The target is the phosphatidylglycerol/phosphatidylinositol transfer protein from Agaricomycetidae.

Target sequence: MKFSFSTASLSLLLGSISALSQSIRIGFPSDGASVHAGSKLTVEVDRPDTLTGSTEVAVVIALNSCHNTTCIPPKDILGSILYNGPYNPQFQSTAPPSKPPHQNFTVTIPSAIGKGRAQLAVFHVSLVGAGPEPITEIKNVTLNVL

Starting minibinder: DEEELKILKKSAENMRKLVDILFDLQDSEKPEDKKLRAEAFEGMKRTFKDFMKQVSSEALKDEFKKDVAGIILERIQQQ

Predicted starting complex, target first:
Amino acid sequence: MKFSFSTASLSLLLGSISALSQSIRIGFPSDGASVHAGSKLTVEVDRPDTLTGSTEVAVVIALNSCHNTTCIPPKDILGSILYNGPYNPQFQSTAPPSKPPHQNFTVTIPSAIGKGRAQLAVFHVSLVGAGPEPITEIKNVTLNVL
Amino acid sequence: DEEELKILKKSAENMRKLVDILFDLQDSEKPEDKKLRAEAFEGMKRTFKDFMKQVSSEALKDEFKKDVAGIILERIQQQ
């Protein structure tokens, strides 16, 4: 894999210029949260903008140990894939009105993951949008693996 | 369901070709390349829509969504 440092290049090519309302957010877990290797984790992926009901393609949820050093950006290495599949965010009528459209994913933290800091990343793809190219993005939080 | 599996393989192959156009020409300022990139994206949307119409298996629909995300992610990580 060729290592390339260019988040600006990704942003320009794949519709992040129209980034007004296309972004996801990791609604859970919070940045800095502690998790146990081998345990289950709920990952909430929010779609907080006005595109509720739009056709989405997929998300990839991944976890990569920082190996007690500087964390590698998720665009370069995602690590262990915890989920790869459809993304169908819904406005949940049973949730508080302030909660955005979202989908929850129950994933398992790999038992063999290195302890310490790890990057939980969500890669998001949509083929529906105003731009001349697919909408893609990666959002992440740092977890503390115990 | 051999017929729907053939459709999956063909659609994924077409999707890869279209994604390759998007990334291969990403830095070009030539008007014809920008047009070709826009046409490739329209082709991706059409390929996706046609697959979802032709295939009834939810498992194969899920597999195709995984393929599309993987194809795009692979190209992003090669930059």

All structures and binding outcomes here are computed predictions, and none has been tested by experiment.

## Mutant 1

Gly70 to Thr, in the binder's third helix, is predicted to strengthen binding. Glycine makes no lasting contact with the target, while threonine hydrogen-bonds to the target's Asn84, which likely explains the gain. The mutant becomes the parent sequence.

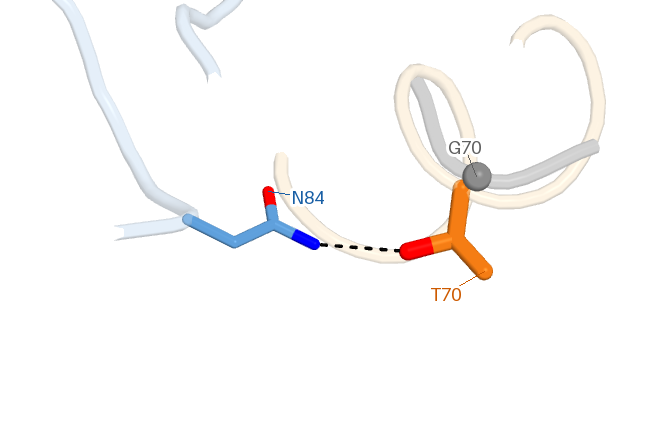
Gly70 to Thr beside Asn84, with the old side chain in gray, the new in orange and target residues in blue. Throughout, dashed lines are the polar contacts of just the one model drawn; some don't hold up in repeat predictions, and the text doesn't count them.

## Mutant 2

Arg37 to His, Leu73 to Pro and Gln77 to Met are together expected to reduce affinity sharply, and no reliable complex emerges. In the parent sequence, Arg37 forms a salt bridge with the target's Glu133, Leu73 rests on target Val60, Leu78 and Phe123, and Gln77 meets Leu78. A helix-breaking proline at a hydrophobic contact is the likeliest cause, though it is not tested alone. The edits are dropped.

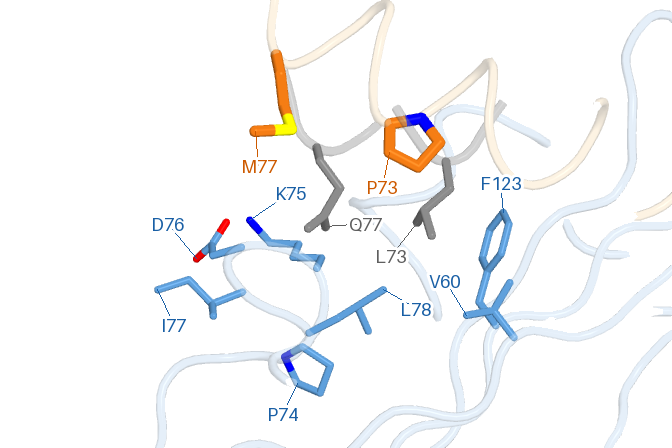
Leu73 to Pro and Gln77 to Met near target Val60, Leu78 and Phe123, overlaid on the parent pose.

## Mutant 3

Lys66 to Arg with Ile76 to Phe, both in helix 3, gives a predicted gain. Arginine keeps lysine's contacts with the target's Asn84 and Gly85. Phenylalanine retains target Phe123 and Thr136, reaches Ile138 and Lys75, and forms a backbone hydrogen bond with that lysine. The binder's Ile72 also settles against target Val125. The ring may cover this largely hydrophobic patch better, but the credit belongs to the pair, and both edits are kept.

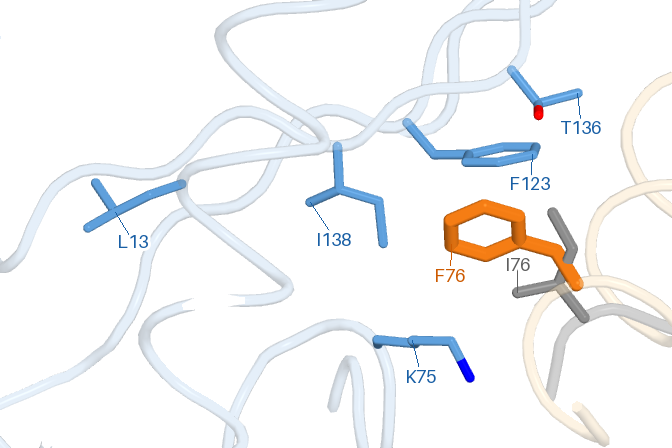
Ile76 to Phe among target Lys75, Phe123, Thr136 and Ile138.

## Mutant 4

Pro31 to Glu leaves predicted binding about the same. Neither residue makes a lasting target contact from this spot in helix 2, so the parent sequence stays.

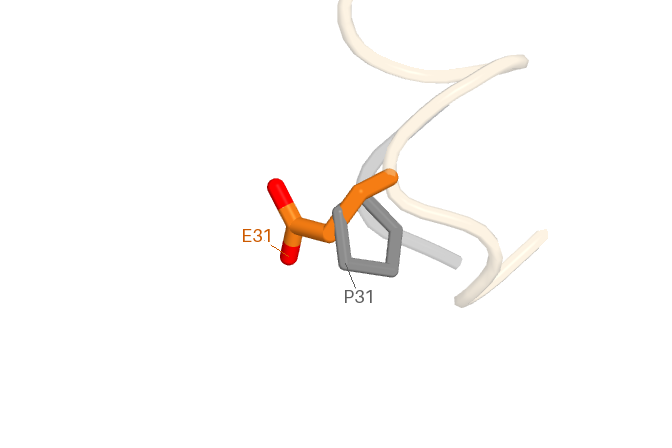
Pro31 to Glu, with no target residue close enough to draw.

## Mutant 5

Ala38 to Val, Phe48 to Met and Arg66 to Asn are predicted to destabilize the complex severely. The binding mode becomes uncertain, so only the old contacts offer clues: Ala38 grazes the target's Pro132, Phe48 lies across target Thr55, Val57 and Leu127, and Arg66 meets Asn84 and Gly85. Losing the flat ring or the long basic side chain could each be costly. None of the edits is kept.

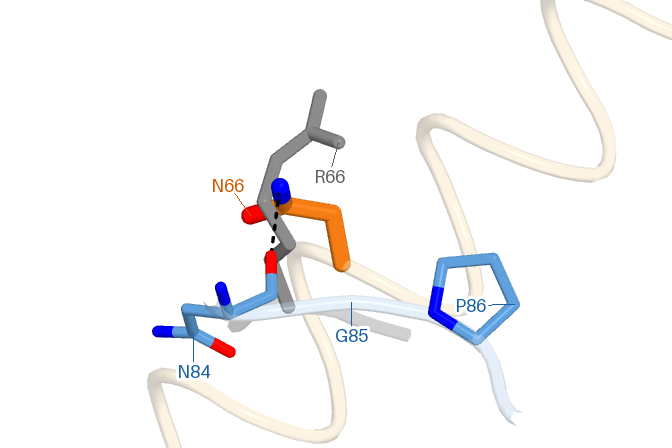
Arg66 to Asn beside target Asn84, Gly85 and Pro86.

## Mutant 6

Phe41 to Met, Lys65 to Ser and Ile72 to Ala are expected to enhance affinity. In helix 2, Phe41 lies against the target's Leu127 and the loop from Gly131 to Pro134, whereas methionine keeps Leu127 and turns to Ile135. In helix 3, Ser65 preserves the contact with target Pro86 and replaces lysine's packing against Val57 with a hydrogen bond to its backbone. Ala72 touches target Phe123, where isoleucine touches Val125.

The rest of the binder adjusts. Leu22 moves from target Pro134 to Ile135, joined by Phe23, and Met44 reaches target Leu127. Arg37 loses its salt bridge and Arg66 its contact with target Gly85. Slimmer side chains may let the helices seat better, though no single edit can be credited. All three enter the parent sequence.

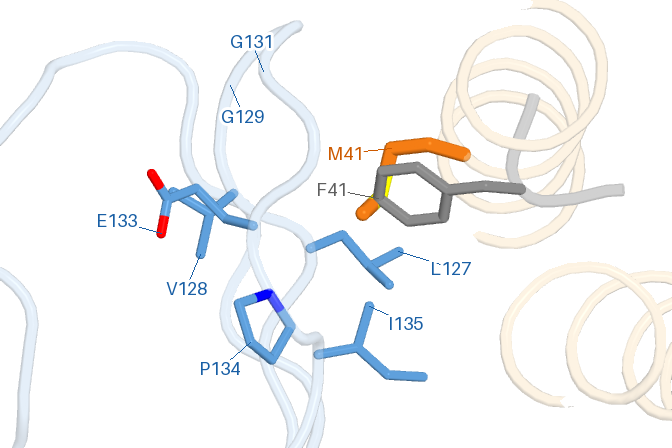
Phe41 to Met near target Leu127, Pro134 and Ile135.

## Mutant 7

Ala69 to Leu produces a large predicted loss, with no dependable placement of the binder. From helix 3, alanine lightly contacts the target's Ala58, Val60, Asn84, Phe123 and Val125. These surroundings are mostly hydrophobic but probably too tight for leucine. Alanine stays.

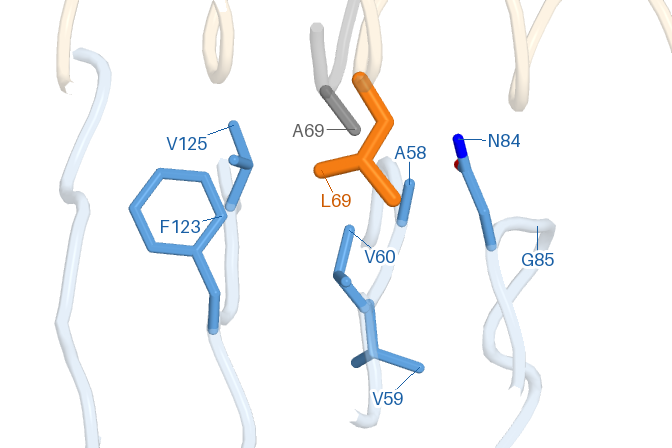
Ala69 to Leu among target Ala58, Val60, Asn84, Phe123 and Val125.

## Mutant 8

For Asp62 to Gly with Arg66 to Leu, the predicted effect is strongly negative, and the docking is unresolved. Asp62 normally rests against the target's Pro86, and Arg66 against Asn84. Glycine may loosen helix 3, while leucine offers nothing polar to the asparagine. Both edits are discarded.

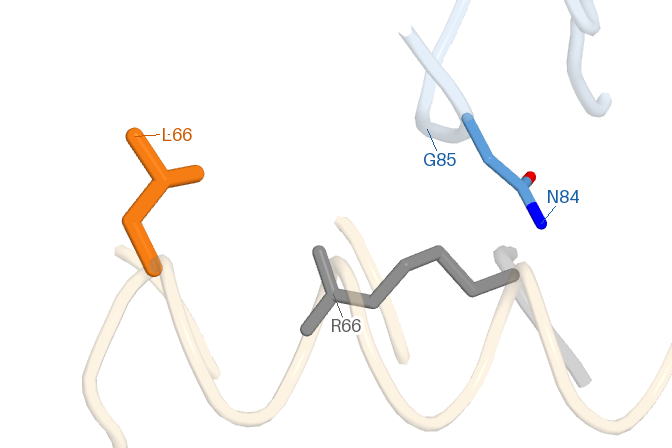
Arg66 to Leu near target Asn84 and Gly85, overlaid on the parent pose.

## Mutant 9

Asp62 to Glu, Arg66 to Ile and Ala72 to Gly are predicted to weaken binding greatly, leaving no credible complex. Glutamate keeps the charge beside the target's Pro86, but isoleucine puts a branched hydrocarbon by Asn84, and glycine removes the methyl group that meets Phe123. The latter two look more disruptive, although the effects cannot be separated. The parent sequence stands.

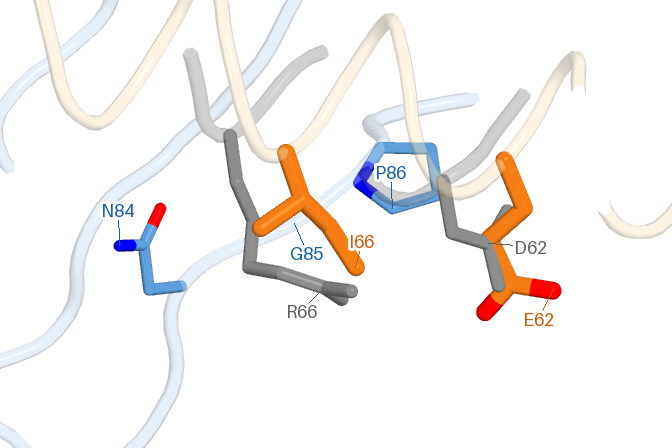
Arg66 to Ile and Asp62 to Glu beside target Asn84, Gly85 and Pro86.

## Mutant 10

Met44 to Ile, in helix 2, is predicted to be roughly neutral. Both side chains touch the target's Leu127, suggesting that either hydrophobic shape serves. The binder's Met41 loses that leucine, and Lys45 loses a hydrogen bond to the backbone of target Gly53, at no evident net cost. Methionine is retained.

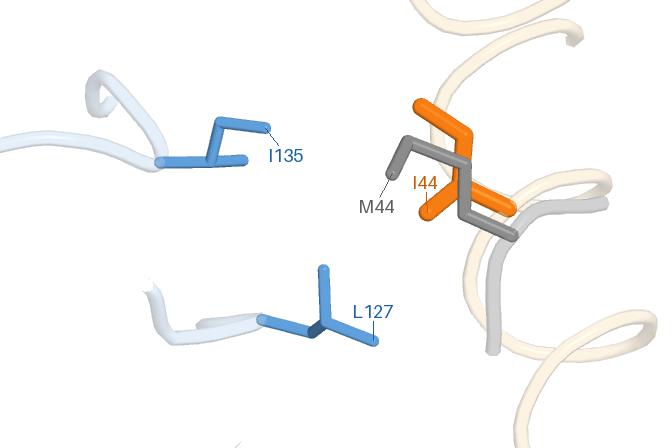
Met44 to Ile near target Leu127 and Ile135.

## Mutant 11

Ala69 to Val is expected to reduce affinity steeply. As with leucine, the binder finds no convincing position. Even a small branched side chain seems too much for the space by the target's Val60 and Val125, so the edit is dropped.

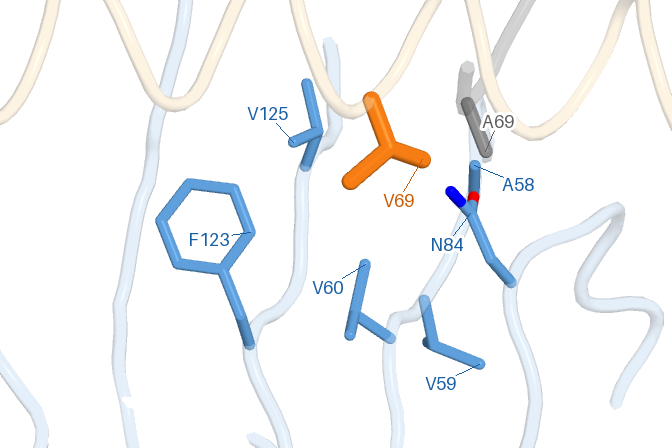
Ala69 to Val among target Ala58, Val60, Phe123 and Val125.

## Mutant 12

Ala69 to Asp brings a heavy predicted loss and an undefined interface. Aspartate would bury a charge near the target's valines, but since nonpolar replacements fare as poorly, size is the likely common problem. The parent sequence keeps alanine.

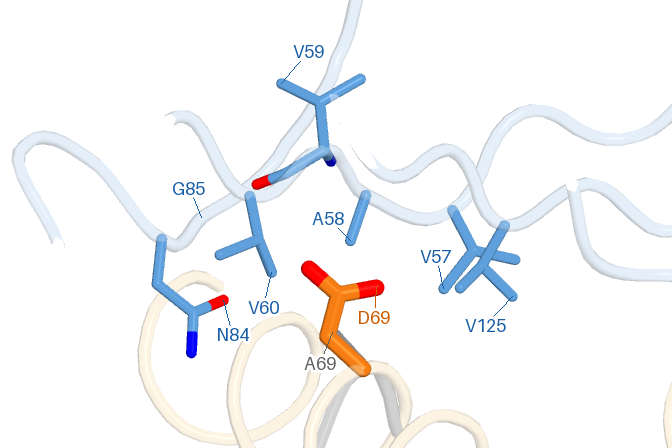
Ala69 to Asp near target Ala58, Val60 and Val125, overlaid on the parent pose.

## Mutant 13

Phe48 to Trp, Asp62 to Ser and Gln77 to Asn have little predicted effect overall. Tryptophan covers the target's Thr55 and Val57 as phenylalanine does, and serine still meets Pro86. Gln77 skims the target loop from Pro74 to Leu78, while asparagine brushes only Lys75. Hydrogen bonds from binder Lys45 to target Gly53 and from binder Gln79 to target Lys75 disappear. The edits appear tolerable as a set but are not carried forward.

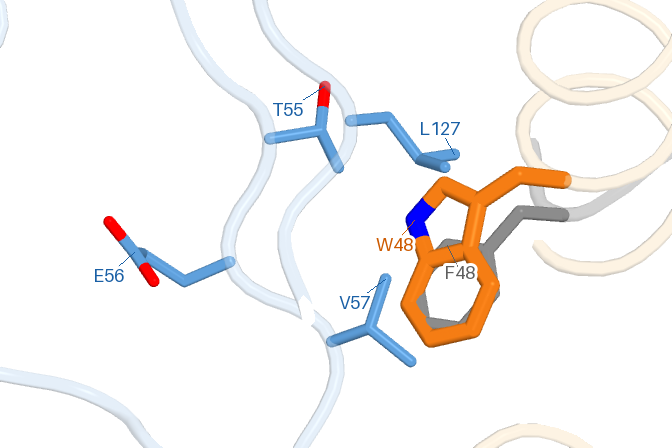
Phe48 to Trp beside target Thr55, Val57 and Leu127.

## Mutant 14

Glu42 to Leu with Gln79 to Tyr is predicted to destabilize the complex markedly, and no trustworthy pose remains. Glu42, in helix 2, only grazes the target's Gly129 and Ala130. The terminal Gln79 makes a backbone hydrogen bond with target Lys75, which mutant 13 loses without evident harm. These contacts do not explain so large a loss. Neither edit is kept.

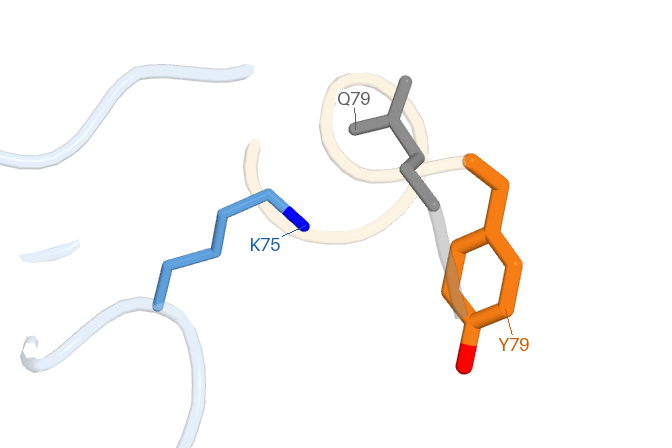
Gln79 to Tyr beside target Lys75, overlaid on the parent pose.

## Mutant 15

Phe23 to Leu, Leu73 to Arg and Phe76 to Trp give a large predicted loss, with the binder's placement in doubt. Phe23, in helix 1, normally touches the target's Ile135, Leu73 meets Leu78 and Phe123, and Phe76 meets Lys75, Phe123 and Ile138. Arginine would bring charge into a hydrophobic patch, and tryptophan might crowd it. All three edits are set aside.

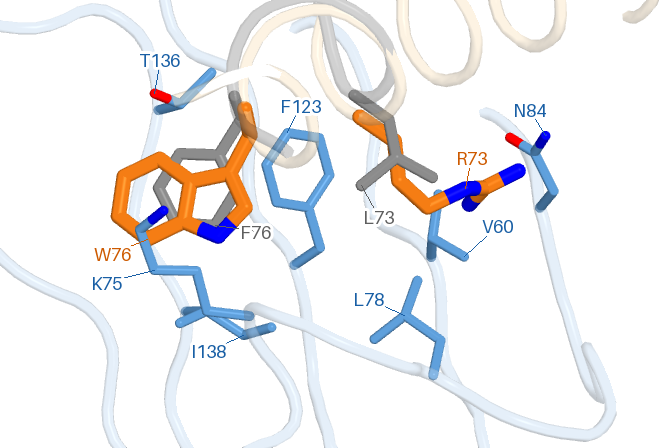
Phe76 to Trp and Leu73 to Arg near target Leu78, Phe123 and Ile138, overlaid on the parent pose.

## Mutant 16

Arg66 to Tyr with Phe76 to Arg is expected to reduce affinity greatly. The binder shifts, and Tyr66 has no lasting contact in place of the one with the target's Asn84. Arg76 lies against target Ile135, giving up Lys75, Phe123 and Ile138, and the hydrogen bonds from binder Lys45 to target Gly53 and binder Gln79 to target Lys75 are lost. A positive charge probably suits the phenylalanine's site poorly, though tyrosine may share the blame. The parent sequence is unchanged.

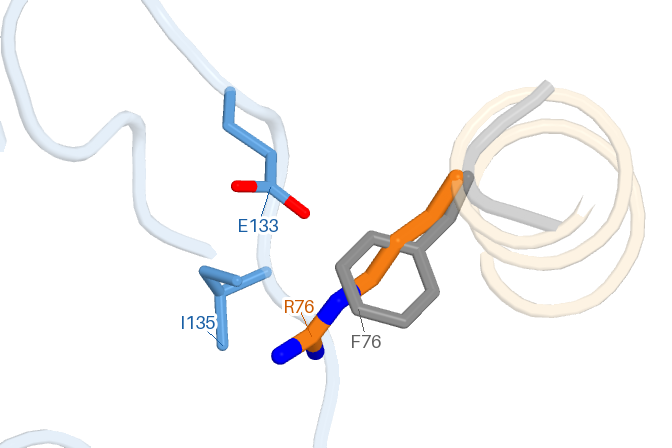
Phe76 to Arg near target Glu133 and Ile135, with the old binder overlaid on the new pose.

## Mutant 17

For Ala72 to Asp with Gln77 to Val, the predicted effect is strongly negative, and no clear binding mode results. Aspartate would press a charge against the target's Phe123, a more plausible cause than disturbing Gln77's light contact with the target loop. Both edits are dropped.

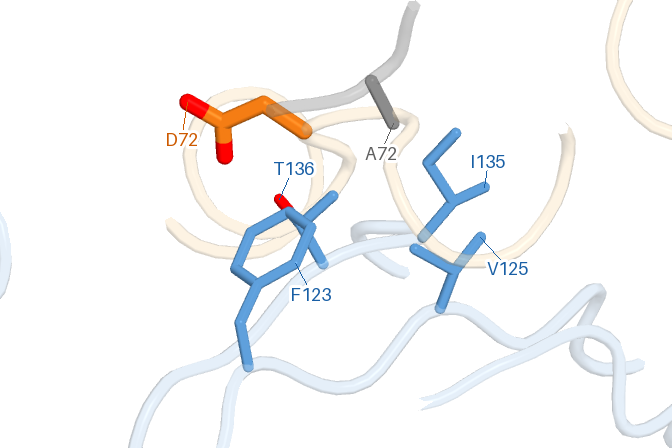
Ala72 to Asp near target Phe123 and Val125, overlaid on the parent pose.

## Mutant 18

Phe48 to Ser with Thr70 to Phe is predicted to weaken binding severely, leaving the complex unresolved. Serine is probably too small to cover the target's Thr55 and Val57. Thr70 now only brushes target Asn84, but a bulky ring may not fit there. Neither edit is adopted.

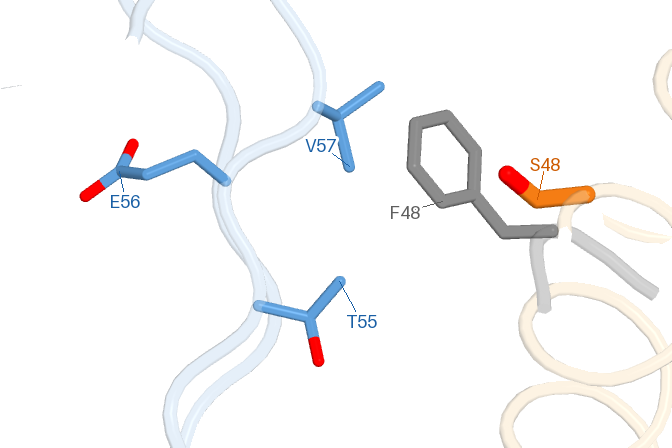
Phe48 to Ser beside target Thr55, Glu56 and Val57.

## Overall design

The best design is mutant 6, which carries Phe41 to Met, Lys65 to Ser, Lys66 to Arg, Gly70 to Thr, Ile72 to Ala and Ile76 to Phe. It is predicted to bind far better than the start, with a confidently modelled interface.

Final minibinder: DEEELKILKKSAENMRKLVDILFDLQDSEKPEDKKLRAEAMEGMKRTFKDFMKQVSSEALKDEFSRDVATIALERFQQQ

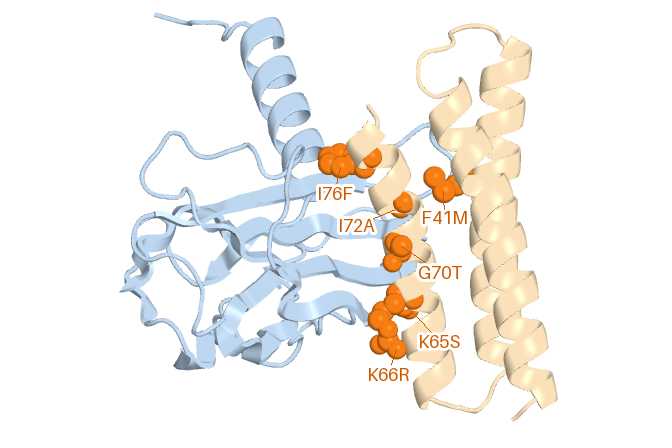
The final complex, with the target in pale blue, the binder in pale orange and side chains that differ from the start as orange spheres.

## What the target wants

The predictions favor a close, largely hydrophobic fit along binder helix 3. The clearest preference is alanine at position 69, where leucine, valine and aspartate each bring a large predicted loss alone. Nearby, Ala72, Leu73 and Phe76 gather around the target's Phe123, and Val68 meets target Val57. Polar side chains complete this face: Ser65 bonds to the backbone of target Val57, Asp62 sits by Pro86, and Arg66 and Thr70 lie by Asn84.

On the other helices, the models favor an aromatic ring at position 48 over the target's Thr55 and Val57, and hydrophobic residues at 22, 23, 41 and 44 around target Leu127 and Ile135. Binder Lys45 adds hydrogen bonds to the backbone of target Gly53 and Gly129.

The predictions argue against anything larger than alanine at binder position 69. More tentatively, since these edits come in groups, they disfavor charge at 72, 73 or 76, new proline or glycine in helix 3, loss of the ring at 48, and loss of the long basic side chain at 66.